# Substitutions in a minibinder against a Yersiniaceae DUF2732 family protein

The target is a DUF2732 family protein from Yersiniaceae: MMQKLTQPVRNSHSVDSVLLALNAARLDERKNAAAFFSSRLEVIACYITKRALTGIEAAEALRLEAERIQNETREMN

The starting binder is: SLPQALKDLIAQVGDELTAPDVTPEIAVAIALSALLQAAAIIMNFNKEHPTELKENPELNKEVAELVFALLKLIIKLTRQKIEEREEAEANS

Computed backbone of the complex, before any changes:
């Protein structure tokens, strides 16, 4: 069916990148999801370090973030 | 020990994420499982030893550092899988 502006087609470069994403199969959607996953984990890693989280706090942050990512994946379907 | 369990998990995850047949999507699934396992390991330890982390700042710091190391490893290896697929597609 139609796939339009709901895809993570926005990169920082150009309209040509949008056209390339539209031509890409669902494999590019999966690549973008993995890149989004990596970015979310970078934020959590930075948060643990900058806030000097204890081990228990870090464990809870991991659990919550894993749940968020799983929920976001479900919403994309 | 708690640090050793986390170190063992990190090693296992590193081996799984470097396997040649792992796609970025499989890497994400491996990574999510690893994050939940790490959280469960720490939380179960805290249940069985309710004051150990509170009363041992050095252990608690080491645990947090191992969580950070796991995250950085997952980030690095997942990105490598994305880059490998992009490179393979560009060369085909």
């Amino acid at each position: 069916m139609m796939q339009k502006l709901t895809q993570p087609v926005r990169n920082s470069h150009s309209v040509d990148s949008v056209l390339l994403a539209l031509n890409a199969a669902r494999l590019d959607e999966r690549k973008n999801a993995a890149a989004f996953f990596s970015s979310r984990l970078e934020v959590i890693a930075c948060y643990i370090t900058k806030r000097a989280l204890t081990g228990i706090e870090a464990a809870e942050a991991l659990r919550l973030e894993a749940e968020r990512i799983q929920n976001e994946t479900r919403e994309m379907n | 020990s708690l640090p050793q369990a986390l170190k063992d998990l990190i090693a296992q995850v590193g081996d799984e994420l470097t396997a040649p047949d792992v796609t970025p999507e499989i890497a994400v699934a491996i990574a999510l499982s690893a994050l939940l396992q790490a959280a469960a390991i720490i939380m179960n330890f805290n249940k069985e030893h309710p004051t150990e982390l509170k009363e041992n700042p050095e252990l608690n710091k080491e645990v947090a550092e191992l969580v950070f190391a796991l995250l950085k490893l997952i980030i690095k290896l997942t990105r490598q899988k994305i880059e490998e697929r992009e490179e393979a597609e560009a060369n085909s």

All structures and binding effects described here are computed predictions, and none has been measured.

## Helix 4 against target L41 and E42

With I75V, predicted binding improves. Position 75 lies on binder helix 4, where isoleucine and valine both rest against target L41 and E42. Valine keeps the branched, nonpolar character with one carbon fewer, so it may fit more easily, although the contacts alone do not explain the gain. This mutant becomes the template, the best design so far, on which further substitutions are made.

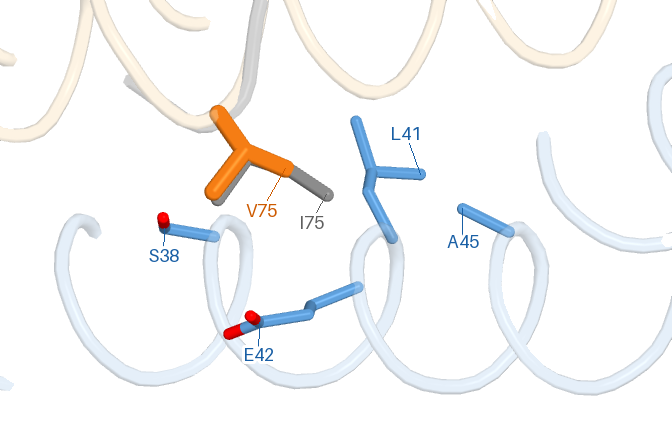
I75V beside target S38, L41, E42 and A45, with the old side chain in gray, the new one in orange and target residues in blue. Only one of the repeated predictions is pictured each time, with dashes for its possible hydrogen bonds; the text goes by what most predictions agree on, which may be fewer bonds.

In this binder, V75K sharply reduces predicted binding. Valine meets target L41 and E42, whereas the lysine mutant cannot be placed reliably on the target. Lysine could in principle pair with E42, but a long, charged side chain is probably too costly beside nonpolar L41. The template keeps V75.

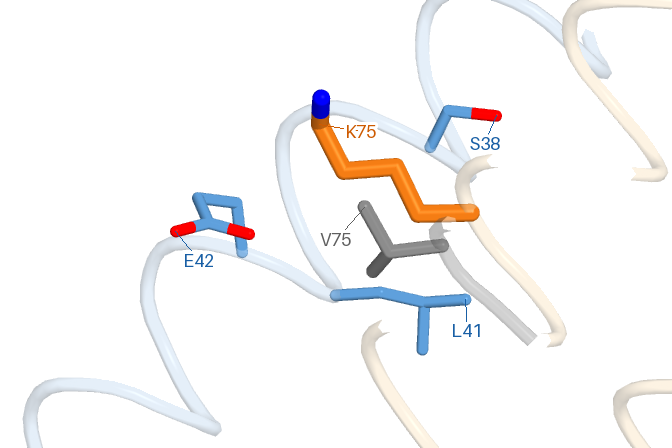
V75K with target S38, L41 and E42.

## Along helix 2

The I42N mutant's modelled affinity for the target falls steeply. Binder I42 lies against target A59, and with asparagine there is no dependable model of the complex. Alanine offers only a methyl group, so a polar amide would likely give up water without gaining a partner. I42 is retained.

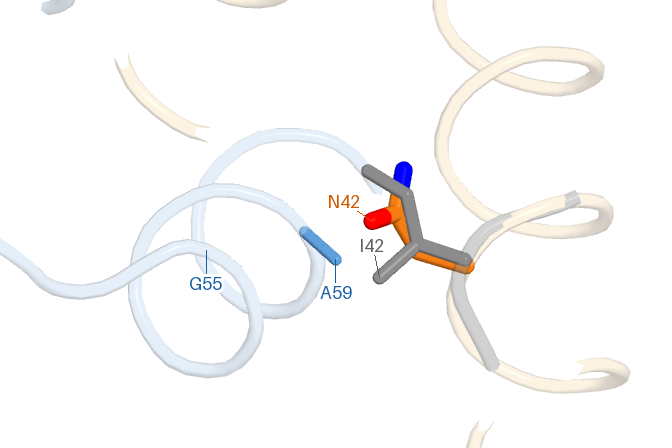
I42N laid onto the template's pose, with target G55 and A59.

The predicted affinity of the P24R mutant, set against the template, comes out far behind. Binder P24, early in helix 2, only grazes target A34, and the mutant's placement is uncertain. So slight a contact explains little. Proline may help start the helix, or arginine may be repelled by target R30 and K31. Proline stays.

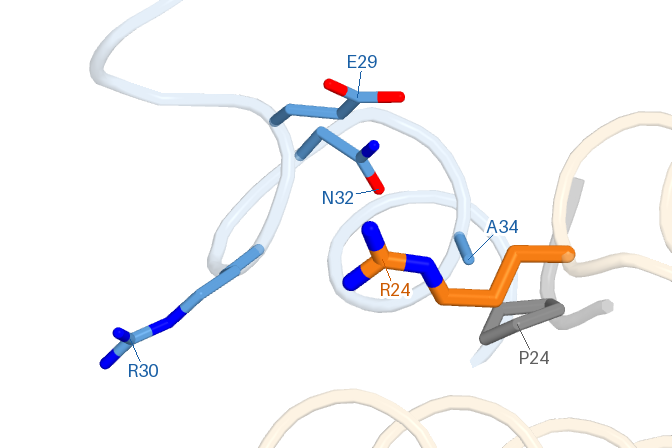
P24R near target E29, R30, N32 and A34.

Binding under M43Y is predicted to be severely impaired. Binder M43 lies across target A59, E60 and R63, while the tyrosine mutant settles into no convincing arrangement. Flexible methionine can presumably follow this surface in a way that a broad, rigid ring cannot. The substitution is dropped.

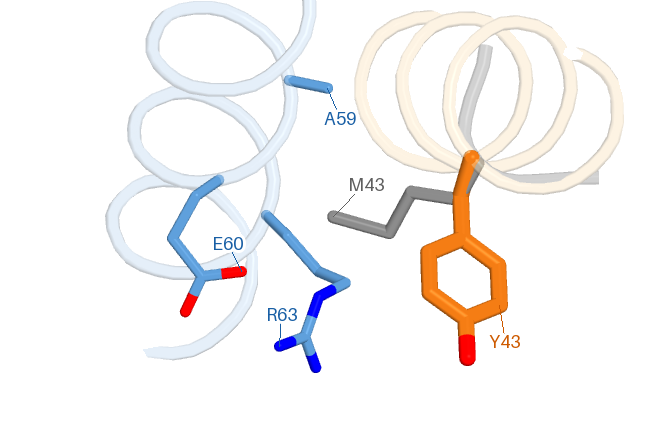
M43Y with target A59, E60 and R63.

With V28M, computed binding improves. Binder V28 touches target A34 and F37, and methionine keeps both while reaching A33. The longer side chain plausibly covers more of this nonpolar patch. Elsewhere, binder K72 gains contact with target A45 and binder L35 loses target L41. M28 joins V75 in the template.

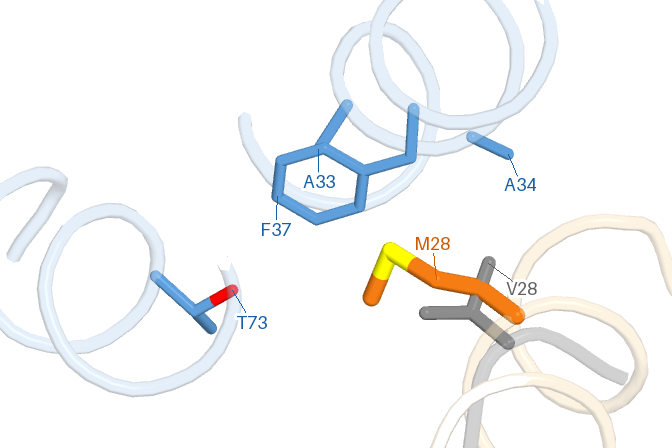
V28M among target A33, A34, F37 and T73.

## Across helices 2 and 4

In this binder, L36K and V75I together greatly reduce predicted binding. On helix 2, lysine keeps leucine's contact with target A66 and adds a hydrogen bond to target Q70, while position 75 still meets target L41 and E42. Binder M28 loses target A33, and binder R85 approaches the like charge of target R30. Isoleucine was already the less favored residue at 75, and partly burying a lysine may add to the cost, but their shares cannot be separated. Neither is kept.

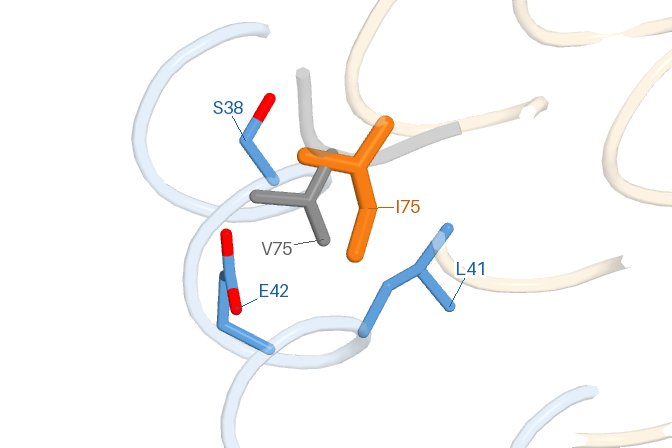
V75I with target S38, L41 and E42.

The E25D mutant's expected affinity decreases. Glutamate on binder helix 2 leans against target R30, whereas aspartate holds no consistent contact with the target. Binder K72 and R85 also lose target A45 and K31, respectively. Since the charge is unchanged, the shorter reach is the likely cause. E25 remains.

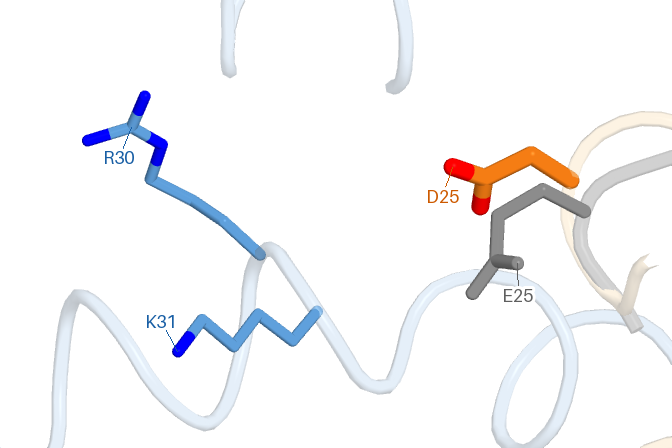
E25D near target R30 and K31.

The computed affinity of the mutant carrying M28V and A64V comes out ahead of the template's. Valine at 28 gives up target A33 but keeps A34 and F37. On helix 4, A64 only brushes target I48, L53, T54 and G55, whereas valine sits firmly against T54 in the target's loop. Binder L35 regains target L41, and binder K72 loses its salt bridge to target E42.

This mutant differs from the earlier I75V template only by A64V, so the advance over that design belongs to position 64, probably through a closer fit to the loop. The template now carries V28, V64 and V75.

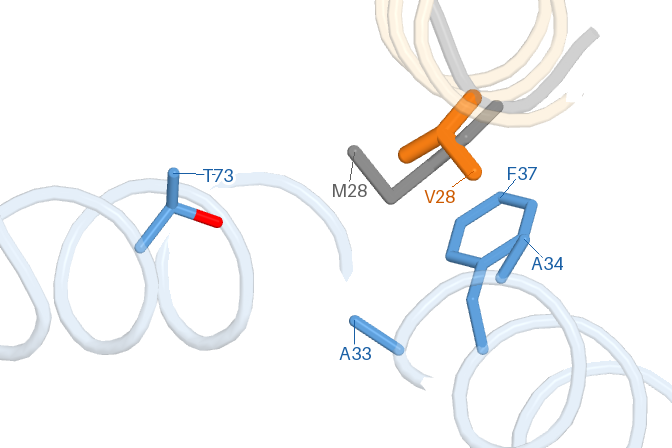
M28V among target A33, A34, F37 and T73.

## Around target I56 and A59

Predicted binding under I42L is heavily impaired. Isoleucine contacts target A59, but the leucine mutant yields no trustworthy bound arrangement. Leucine is just as large and similarly nonpolar, so polarity alone cannot account for the losses at binder position 42. Both leucine and asparagine lack isoleucine's branch next to the backbone, which suggests that shape matters. I42 is kept.

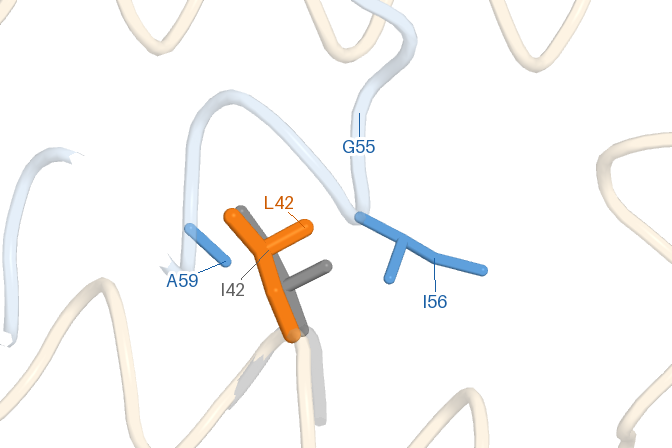
I42L laid onto the template's pose, with target G55, I56 and A59.

With L53Q, modelled binding weakens greatly. This residue on binder helix 3 touches target I56 before and after, but a polar amide is probably a poor partner for isoleucine. Far from the substitution, binder E25 and V28 now reach target L22, and E25 forms a salt bridge with target R30, hinting at a rearranged complex. The template retains leucine.

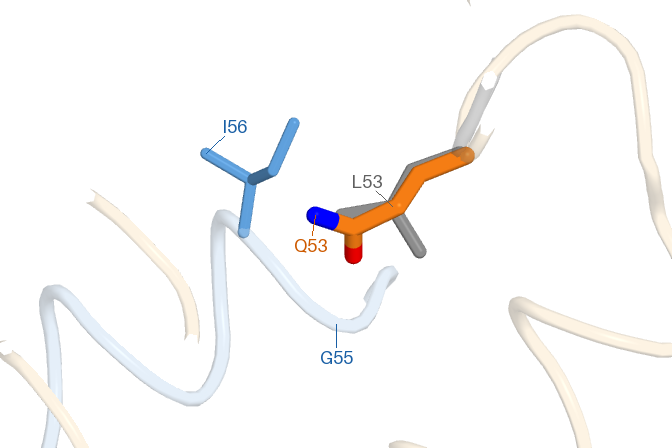
L53Q with target G55 and I56, the old binder laid onto the new pose.

## The nonpolar face and its borders

In this binder, I74L does not appreciably alter predicted binding. Isoleucine on helix 4 spans target F37 and L41, while leucine holds only L41. Elsewhere, binder L35 loses target L62 and binder E25 gains a salt bridge to target R30. These changes may offset one another, or each may matter little. The template is unchanged.

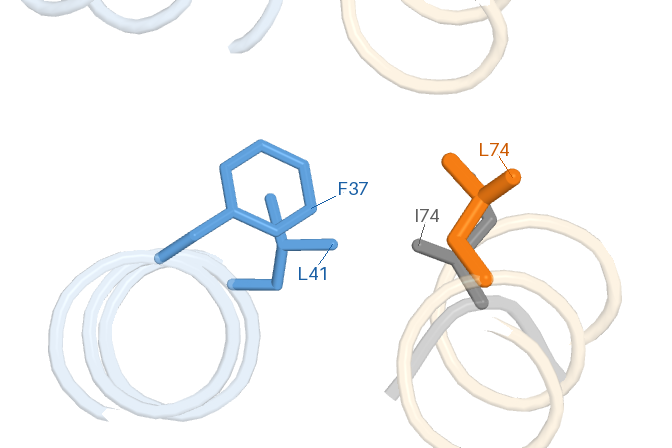
I74L with target F37 and L41.

The F68L mutant's predicted affinity increases. Phenylalanine on binder helix 4 contacts target A45, and leucine, although smaller, reaches target I48 as well. Binder L71 loses target I44. A branched aliphatic side chain may nest between these turns of the target helix better than a flat ring does. L68 is carried forward.

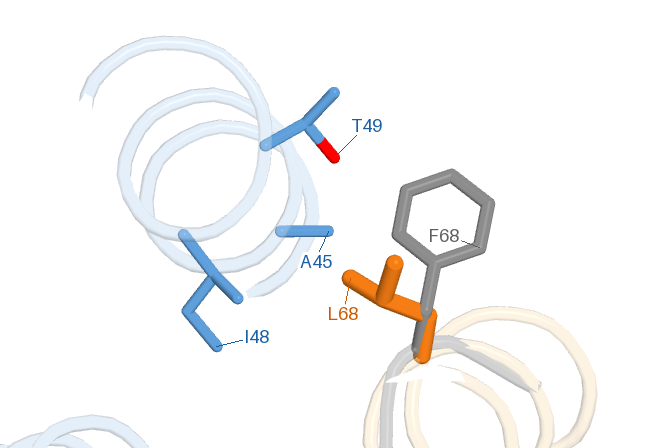
F68L beside target A45, I48 and T49.

The modelled affinity of the L32R mutant, set against the template, comes out about even. Leucine on binder helix 2 meets target F37, A66 and I69. Arginine leaves F37, lies along A66, I69 and Q70, and forms hydrogen bonds to Q70 and the backbone of A66. Nearby, binder L35 trades target L41 for E65. The polar bonds appear to compensate for the lost nonpolar contact without exceeding it, and L32 stays.

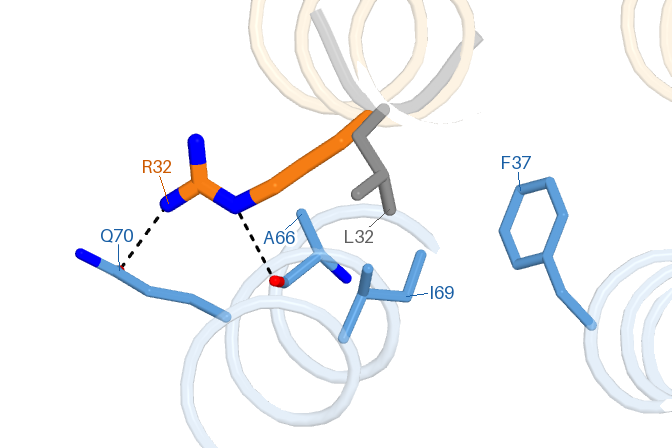
L32R among target F37, A66, I69 and Q70.

Binding under V64L is expected to be impaired. Valine touches target T54, and leucine extends to target L53 as well, but farther along helix 4, binder R79 loses its hydrogen bond to target S38. Since valine also outperforms alanine, the site seems to prefer an intermediate size, with leucine perhaps nudging the helix out of place. V64 is retained.

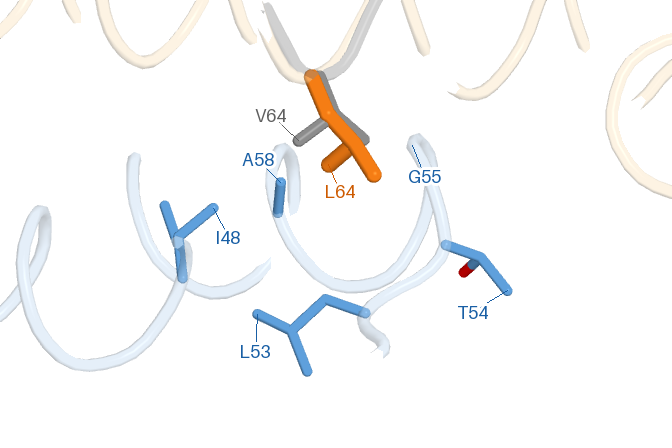
V64L with target I48, L53, T54, G55 and A58.

With T78V, predicted binding holds steady. Threonine on binder helix 4 only skims target A34 and F37, and valine is similarly loose against these and target S38. Exchanging a hydroxyl for a methyl group probably matters little where contact is so light. The template keeps T78.

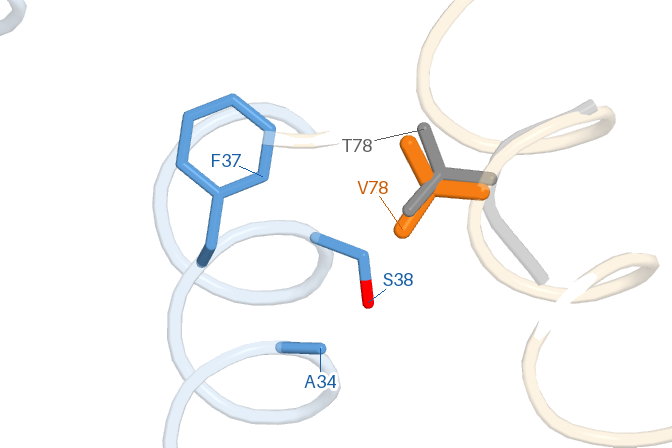
T78V near target A34, F37 and S38.

## The whole interface

The best design overall is the F68L template, which differs from the start by A64V, F68L and I75V, all on helix 4. It is predicted to bind far better than the starting binder, and its interface is modelled with confidence.

Its sequence is: SLPQALKDLIAQVGDELTAPDVTPEIAVAIALSALLQAAAIIMNFNKEHPTELKENPELNKEVVELVLALLKLIVKLTRQKIEEREEAEANS

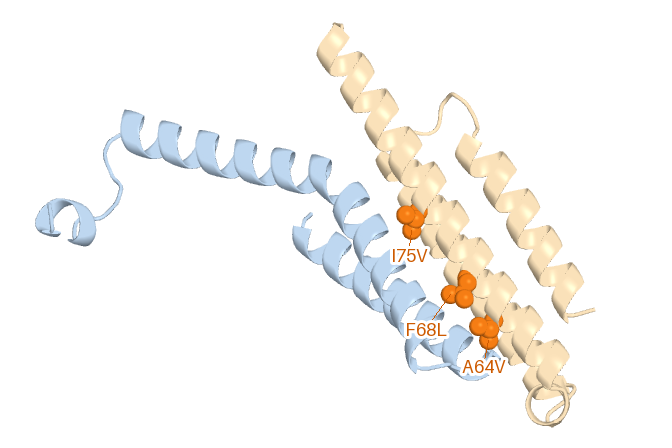
The final complex, with the target in pale blue, the binder in pale orange and the side chains from A64V, F68L and I75V as orange spheres.

The predictions favor a largely nonpolar binder face with closely fitted side chains. Around target I56 and A59, they favor isoleucine at binder position 42, flexible methionine at 43 and nonpolar leucine at 53. On helix 4, they prefer modest aliphatic residues: V64 against target T54, L68 against target A45 and I48, and V75 against target L41 and E42. Target F37 is covered by binder positions 28, 31, 32 and 74. Methionine outperforms valine at 28 in the one direct comparison, but is untested alongside V64. Binder L35 and L71 add nonpolar contact, N60 bonds to the backbone of target G55, and R79 engages target S38 and E42, although none of these binder residues is varied.

The predictions tolerate I74L, L32R and T78V without rewarding them. They argue against replacing binder P24 with arginine, shortening E25, or placing asparagine or even leucine at 42, tyrosine at 43, glutamine at 53, and lysine at 75 or possibly 36. At 64, 68 and 75, they disfavor the side chains tried that are bulkier than valine, leucine and valine, respectively.